# Antibody replacements against a Flavobacterium four-helix bundle

The surface this antibody Fv covers is a helical face of a four-helix bundle protein from an unclassified Flavobacterium, rich in acidic side chains and dotted with basic ones.

Target sequence: MDINKPKFAKIFNFEDRLVRFAGECIIFSRKLEKTFEHDYYKNQLIRSSGSSSLNYGEAQGTITDKDFIFKISLSIKELKESRNSLKILDYIKAGIEEERNDLLTEVEELIAISSKMMNNKRI

Starting Fv: VH: QVELVQSGAEVKKPGESLKISCKGSGYNFTNSKIGWVRQAPGKGLEWMGIIYLRSSSTRYSPSFQGQVTISADKSISTAYLQWSSLKASDTAMYYCATSKRIFREFSYWGQGTLVTVSS VL: DIALTQPASVSGSPGQSITISCTGTSSDVGGYNYESWYQQHPGKAPKLMIYDYNFRPSGVSNRFSGSKSGNTASLTISGLQAEDEADYYCSSYVDDLRRYVFGGGTKLTVL

Folding the sequences together gives this model.
């Protein structure tokens, strides 16, 4: 991340992006076929994307860097689970292709941003 | 910065063809969407259609389906709006706007291309 | 091409609050949360003011707020200023149809 950008602008938008990602995962999932495999991976996707936003929200309330790093690592774990669920749904061509590809692109960016936040606190 | 730069104003006669352009920069063009919006003189905004740049698939408003073609050249980060036969009623300002990533709103707009069709 | 319904004009004095309505149906405004508001000054491109019915983009004054009840989205401008005089358009993304629709626009006059 570019440290010369205003800190307010970066921090202000990230929780919103996680919430929007989780919401869009739900909207995408509503359009899936009603089969066991679609239901299984849509349920995993909804759970993990929601948990990522909740863990990040908790990280914003931490007092120490150690607690922040821990909560962020949980958020990252959930984003990586979301990515894999989306990759599995992509393999089987589930849902609307444009929406699935948008979600895959977004989750990669969210992982990259979150990982940088965590690494910056460790240094 | 995200920027959409449109081709210059056009003066045409009825029956002529036209292709106007919208060049994007400052972001991942291929992982975006470009919408086209018409505004007739003194009138409101009308959504014409959208192109999903990764797949090149398009959606059109029913009012414009079959009347225009939306396309893109990803190698030069440019989207196009095209008429095969202009009508006087096509006189309007035409905007391109981008819907960034998974978002639905049009966050960034081109400066507009004024198209005038008259005898 | 049925557009969302907005009043043709609204007016207010500096410092007042005004609200612009945008009424659709249960299939668009009432069905999802994909409403946006755009400000357009004469001769200029539209500018995004509100997205997802009540979120502000970075750089938009907190005097602008969005809300929704039933099939009606609303834009409220508090502390009205002369530079707020413009045309305001609502839009909705109708997810079933993967289509956008704009309202007819509202001219705001600051007296």
């Amino acid at each position: 991340m570019d440290i010369n950008k205003p800190k307010f602008a970066k921090i202000f938008n990230f929780e919103d992006r996680l919430v929007r990602f989780a919401g869009e995962c739900i909207i995408f999932s509503r359009k899936l076929e009603k089969t066991f495999e679609h239901d299984y991976y849509k349920n995993q996707l909804i759970r993990s994307s929601g948990s990522s936003s909740l863990n990040y929200g908790e990280a914003q309330g931490t007092i120490t860097d150690k607690d922040f790093i821990f909560k962020i690592s949980l958020s990252i774990k959930e984003l990586k689970e979301s990515r894999n669920s989306l990759k599995i749904l992509d393999y089987i061509k589930a849902g609307i292709e444009e929406e699935r590809n948008d979600l895959l692109t977004e989750v990669e960016e969210l992982i990259a941003i979150s990982s940088k936040m965590m690494n910056n606190k460790r240094i | 910065q995200v920027e959409l730069v449109q081709s210059g104003a056009e003066v045409k006669k009825p029956g002529e063809s036209l292709k106007i352009s919208c060049k994007g920069s400052g972001y991942n063009f291929t992982n975006s969407k470009i919408g086209w919006v018409r505004q007739a003189p003194g009138k409101g905004l009308e959504w014409m259609g959208i192109i999903y740049l990764r797949s090149s698939s398009t959606r059109y408003s029913p009012s414009f389906q079959g009347q225009v073609t939306i396309s893109a050249d990803k190698s030069i980060s440019t989207a196009y709006l095209q008429w095969s036969s202009l009508k006087a009623s096509d006189t309007a300002m035409y905007y391109c706007a981008t819907s960034k990533r998974i978002f639905r709103e049009f966050s960034y707009w081109g400066q507009g291309t004024l198209v005038t069709v008259s005898s | 091409d049925i557009a969302l319904t907005q009043p043709a004009s609204v007016s207010g004095s500096p410092g007042q609050s005004i609200t612009i309505s945008c009424t659709g149906t249960s299939s668009d405004v009432g069905g999802y949360n994909y409403e946006s508001w755009y400000q357009q000054h004469p001769g200029k491109a539209p500018k995004l003011m509100i997205y997802d019915y009540n979120f502000r983009p970075s750089g938009v004054s907190n005097r602008f707020s969005g809300s929704k009840s039933g099939n009606t989205a609303s834009l409220t401008i508090s502390g009205l200023q002369a530079e707020d005089e413009a045309d305001y358009y609502c839009s909705s993304y109708v997810d079933d149809l993967r289509r956008y629709v704009f309202g007819g626009g509202t001219k705001l006059t600051v007296l």

However plausible they seem, all structures and binding effects here are computed, not measured. Binder residues carry HC (heavy chain) or LC (light chain), unprefixed residues belong to the target, and numbering runs sequentially along each chain. Each variant is built on and compared with the template, the best design so far.

## 1. LC R98Y

Q: LC R98 in CDR-L3 forms a salt bridge with E98. Is LC R98Y predicted to bind better, worse or the same?

A: Worse. The tyrosine cannot be placed reliably, but losing a positive charge beside E98 is a likely cause.

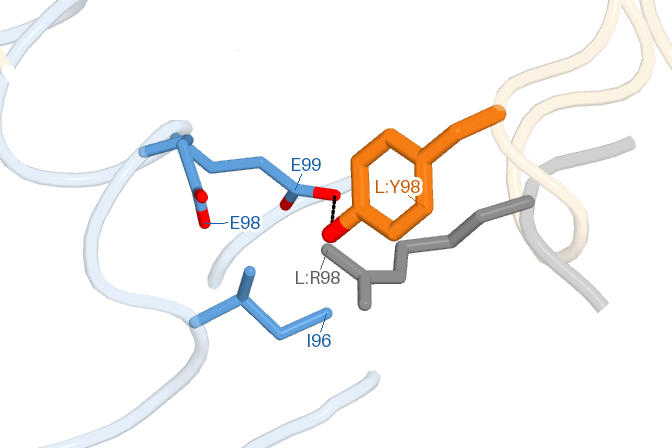
LC R98Y near I96, E98 and E99, with the old side chain gray, the new one orange and target residues blue. These views use one predicted model apiece and draw its polar contacts as dashes; the text follows the consensus of the predictions, so the two can differ.

## 2. LC F55R

Q: LC F55 in CDR-L2 rests against D16. Does LC F55R reduce predicted binding?

A: No, it holds about level, and the template stays. Arginine forms a salt bridge with D16, which perhaps only repays the lost aromatic packing.

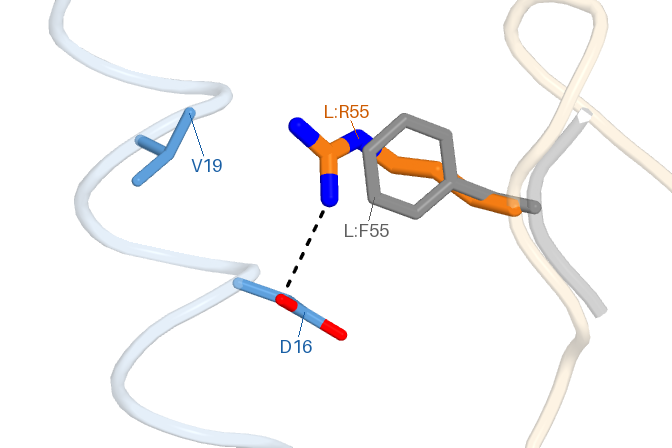
LC F55R with target D16 and V19.

## 3. HC R54Q

Q: HC R54 in CDR-H2 lies against N101. Does HC R54Q make a better or a worse predicted binder?

A: Neither; it stays comparable and is not kept. Glutamine grazes T105 and the pose shifts. E109 gains a hydrogen bond from HC N31 and a salt bridge from HC K100, while HC K33 leaves D102 and HC Y52 leaves E98. These changes may cancel.

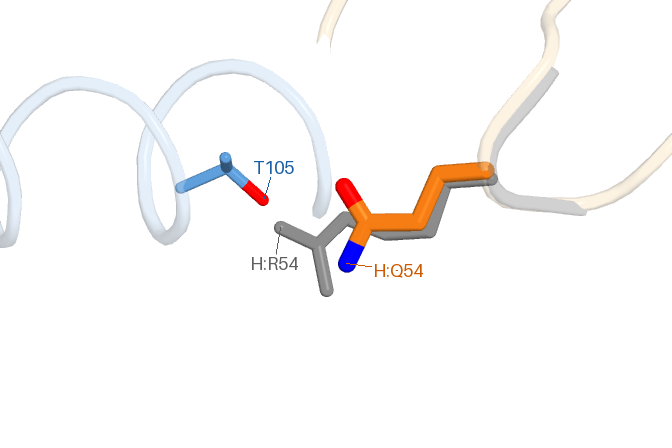
HC R54Q with target T105, the old binder laid onto the new pose.

## 4. HC R104P

Q: HC R104 in CDR-H3 forms a salt bridge with E24 but sits near the positive K31. Is HC R104P harmful or helpful to the modelled complex?

A: Very harmful, and no dependable pose emerges. Proline restricts the backbone and may distort the loop.

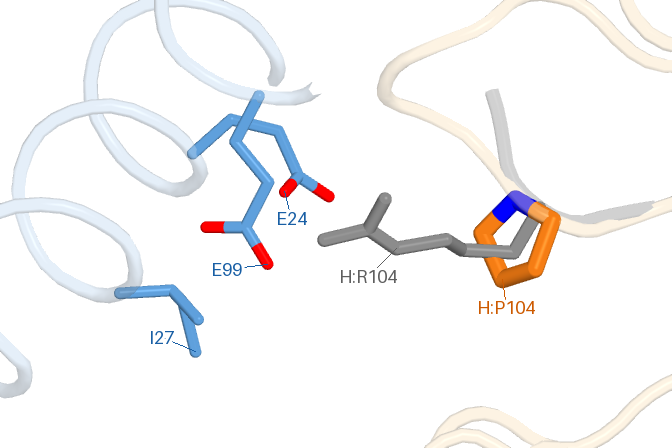
HC R104P laid onto the template's pose, with target E24, I27 and E99.

## 5. HC F103Y

Q: HC F103 in CDR-H3 presses against R20. Is HC F103Y better, worse or the same for predicted binding?

A: Worse. Its placement is uncertain, so contacts offer no explanation, though the added hydroxyl may be hard to accommodate.

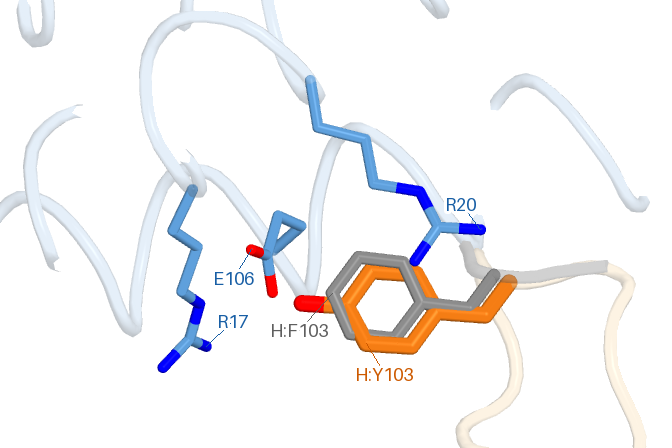
HC F103Y with target R17, R20 and E106.

## 6. LC R98N

Q: The template retains the salt bridge from LC R98 to E98. Does LC R98N reduce predicted binding?

A: Yes, it does. The pose is unresolved, but asparagine, like tyrosine, is neutral, again suggesting that the charge matters.

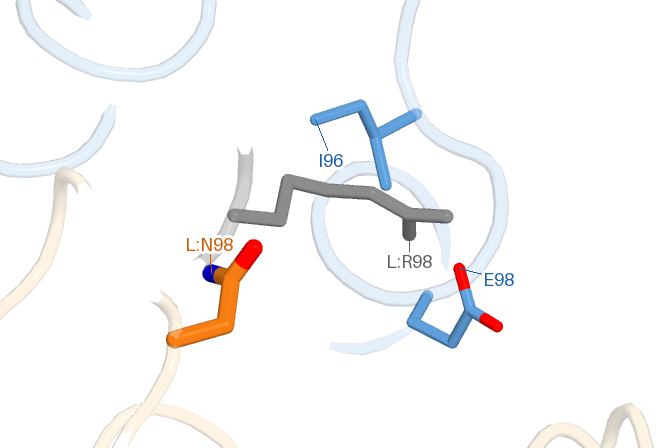
LC R98N with target I96 and E98.

## 7. HC S99A and LC Y51V

Q: HC S99 in CDR-H3 has no lasting target contact, while framework LC Y51 leans on R20. Do HC S99A and LC Y51V make a better or a worse binder?

A: A far better predicted binder, which becomes the template. The alanine also lacks a lasting contact, and the valine meets I11. As the pose shifts, HC I102 leaves L103 and gains a backbone hydrogen bond to R20, LC F55 reaches F12, and LC S58 bonds backbone to backbone with K10.

The smaller valine may make room for the target loop that carries I11, but neither replacement is tested alone, so the credit belongs to the pair.

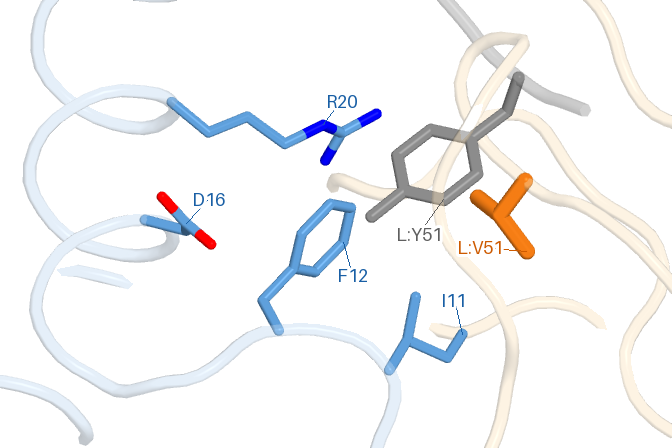
LC Y51V with target I11, F12, D16 and R20.

## 8. HC F103D and LC R98K

Q: HC F103 now sits against F12 and R20, while LC R98 touches I96 and pairs with E98. Are HC F103D and LC R98K together harmful or helpful?

A: Very harmful to predicted binding. The aspartate forms a salt bridge with R20 but gives up F12. The lysine switches to E99 and approaches the positive K31, and HC I102 loses its bond to R20. New charge pairs apparently cannot offset these costs, though either replacement could dominate.

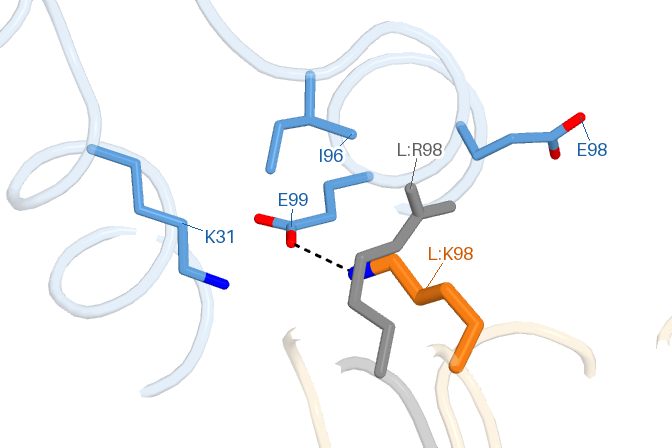
LC R98K with target K31, I96, E98 and E99.

## 9. HC E105A and LC Y34T

Q: HC E105 in CDR-H3 skims I11, and LC Y34 in CDR-L1 lies against E24 and hydrogen-bonds to it. Is the variant with HC E105A and LC Y34T better, worse or the same?

A: Worse, as modelled. Neither new residue keeps hold of the target. LC Y32 and LC D95 pick up R30, but the backbone bonds to R20 and K10 disappear, and HC R101 replaces HC K100 near the like-charged R17. Threonine is probably too short to reach E24, although its effect is not isolated.

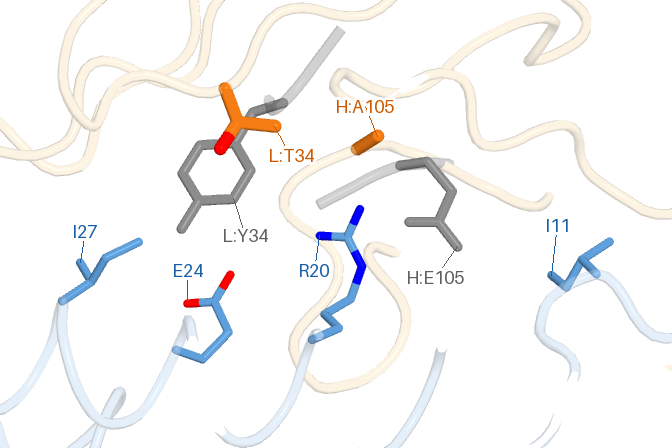
LC Y34T and HC E105A with target I11, R20, E24 and I27.

## 10. HC R104Y

Q: In this template, HC R104 forms salt bridges with E24 and D102. Does HC R104Y reduce predicted binding?

A: No, it increases it, and this variant becomes the template. Tyrosine only brushes R20 and E24, so contacts do not explain the gain. Removing a charge from a strongly positive loop may help. The result also suggests that proline's harm comes more from backbone restriction than from losing arginine.

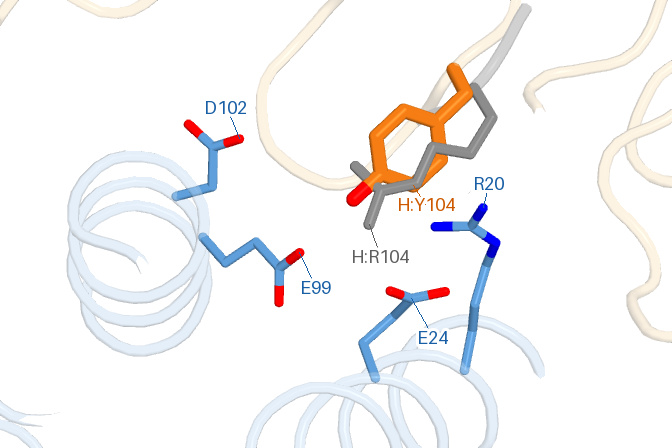
HC R104Y with target R20, E24, E99 and D102.

## 11. HC R101G

Q: HC R101 in CDR-H3 lies along T105 and forms a salt bridge with E109. Would you expect HC R101G to give a better or a worse binder?

A: A better predicted binder, and the new template. Glycine scarcely meets D102, but packing appears elsewhere: HC V2 against K7, HC I102 against R20 and HC F103 against E106. A small, flexible residue probably lets its neighbours settle closer.

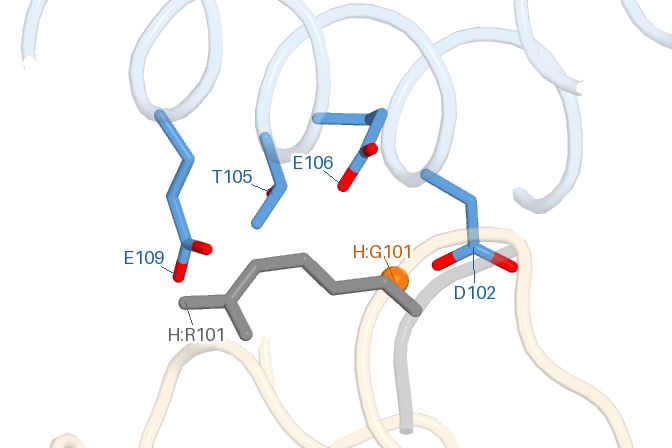
HC R101G with target D102, T105, E106 and E109.

## 12. HC G101R and LC S58W

Q: HC G101 grazes D102, and LC S58 in CDR-L2 hydrogen-bonds to the backbone of K10. Are HC G101R and LC S58W together harmful or helpful to the modelled complex?

A: Very harmful. Arginine hydrogen-bonds to T105 and the N101 backbone and pairs with D102, while tryptophan only skims K10 and I11. HC E105 gains a salt bridge with R20 and LC F55 reaches I11, but HC K33 loses D102 and HC I102 loses R20. Restoring arginine probably undoes the previous gain, and the bulky tryptophan may add to the damage.

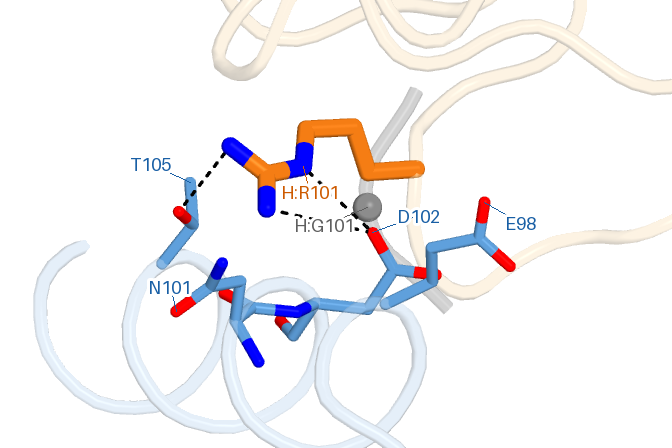
HC G101R with target E98, N101, D102 and T105.

## 13. HC S55H

Q: HC S55 in CDR-H2 lightly contacts E97, E98 and N101. Is HC S55H predicted to bind better, worse or the same?

A: Far worse. Histidine rests against N101 and hydrogen-bonds to it, which does not explain the drop. The ring may simply be too bulky here.

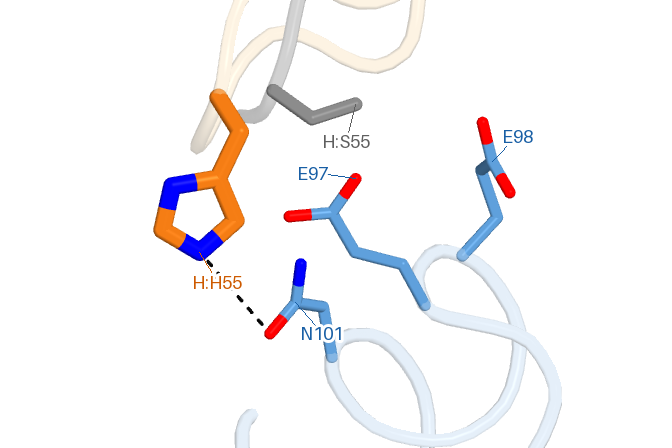
HC S55H with target E97, E98 and N101.

## 14. HC K33Y

Q: HC K33 in CDR-H1 forms a salt bridge with D102. Does HC K33Y reduce predicted binding?

A: Yes, sharply. The model yields no trustworthy arrangement, but a neutral ring is probably a poor substitute for a flexible, positive side chain facing this acidic patch.

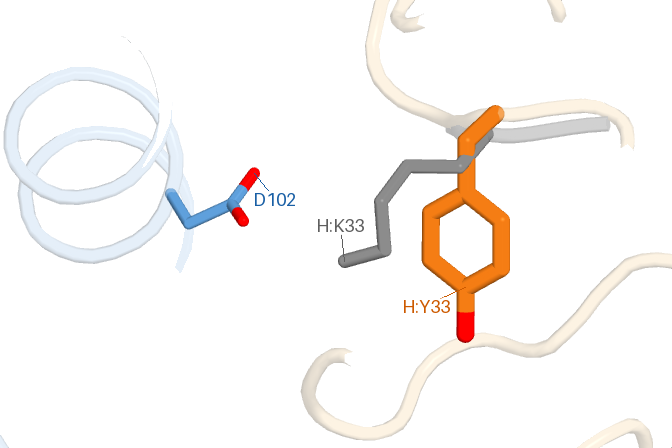
HC K33Y laid onto the template's pose, with target D102.

## 15. HC G26A and LC D52E

Q: HC G26 in CDR-H1 just reaches K7, while LC D52 in CDR-L2 touches F12 and forms a salt bridge with R20. Do HC G26A and LC D52E make a better or a worse binder?

A: A worse predicted binder. Glutamate keeps those contacts and adds packing against R20, but alanine loses K7. HC Y27 leaves F8, and HC K100 moves away from the like-charged R17. Losing glycine may reshape CDR-H1, or the longer acid may nudge the interface; the pair cannot separate these causes.

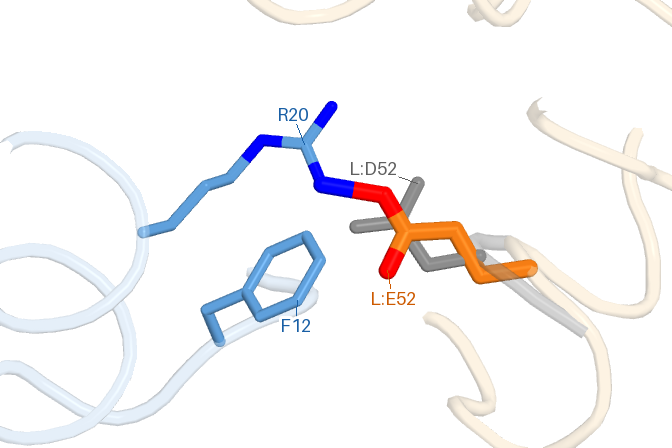
LC D52E with target F12 and R20.

## The overall best and what the target wants

Variant 11 is the best design, predicted to bind far better than the start. It carries HC S99A, HC R101G, HC R104Y and LC Y51V, and its interface is modelled with confidence.

Final Fv: VH: QVELVQSGAEVKKPGESLKISCKGSGYNFTNSKIGWVRQAPGKGLEWMGIIYLRSSSTRYSPSFQGQVTISADKSISTAYLQWSSLKASDTAMYYCATAKGIFYEFSYWGQGTLVTVSS VL: DIALTQPASVSGSPGQSITISCTGTSSDVGGYNYESWYQQHPGKAPKLMIVDYNFRPSGVSNRFSGSKSGNTASLTISGLQAEDEADYYCSSYVDDLRRYVFGGGTKLTVL

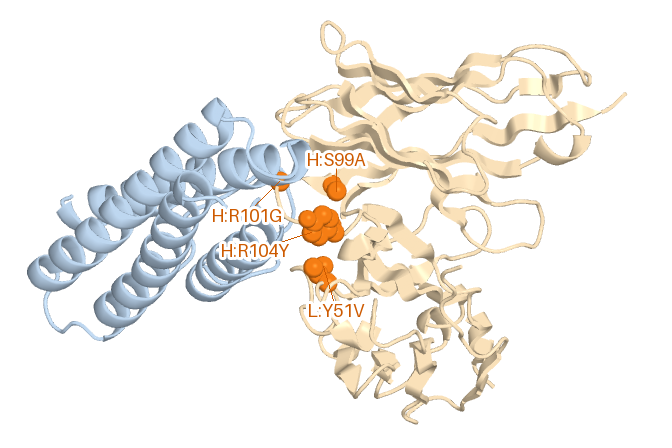
The whole final complex, with the target pale blue, the binder pale orange and side chains that differ from the start as orange spheres.

The predictions favor a hydrophobic CDR-H3 tip, with HC I102 nestled among R20, F21, E24, D102, L103 and E106, and HC F103 against F12, R17, R20 and E106. Beside that tip, they prefer HC G101 and HC Y104 to arginines.

Around it, they favor matched polar partners: HC K33 for D102, LC R98 for E98 and, less certainly, LC Y34 for E24 and LC D52 for R20. The target loop from K7 to F12 appears to suit compact LC V51, tested only together with HC S99A, along with LC S58 at the K10 backbone and aromatic HC Y27 and HC Y108 at F8.

They disfavor proline at HC 104, added polarity at HC 103, histidine in place of small HC S55, and neutral replacements for HC K33 or LC R98. An extra salt bridge or hydrogen bond does not by itself improve predicted binding, so judge each replacement by what happens to its neighbours too.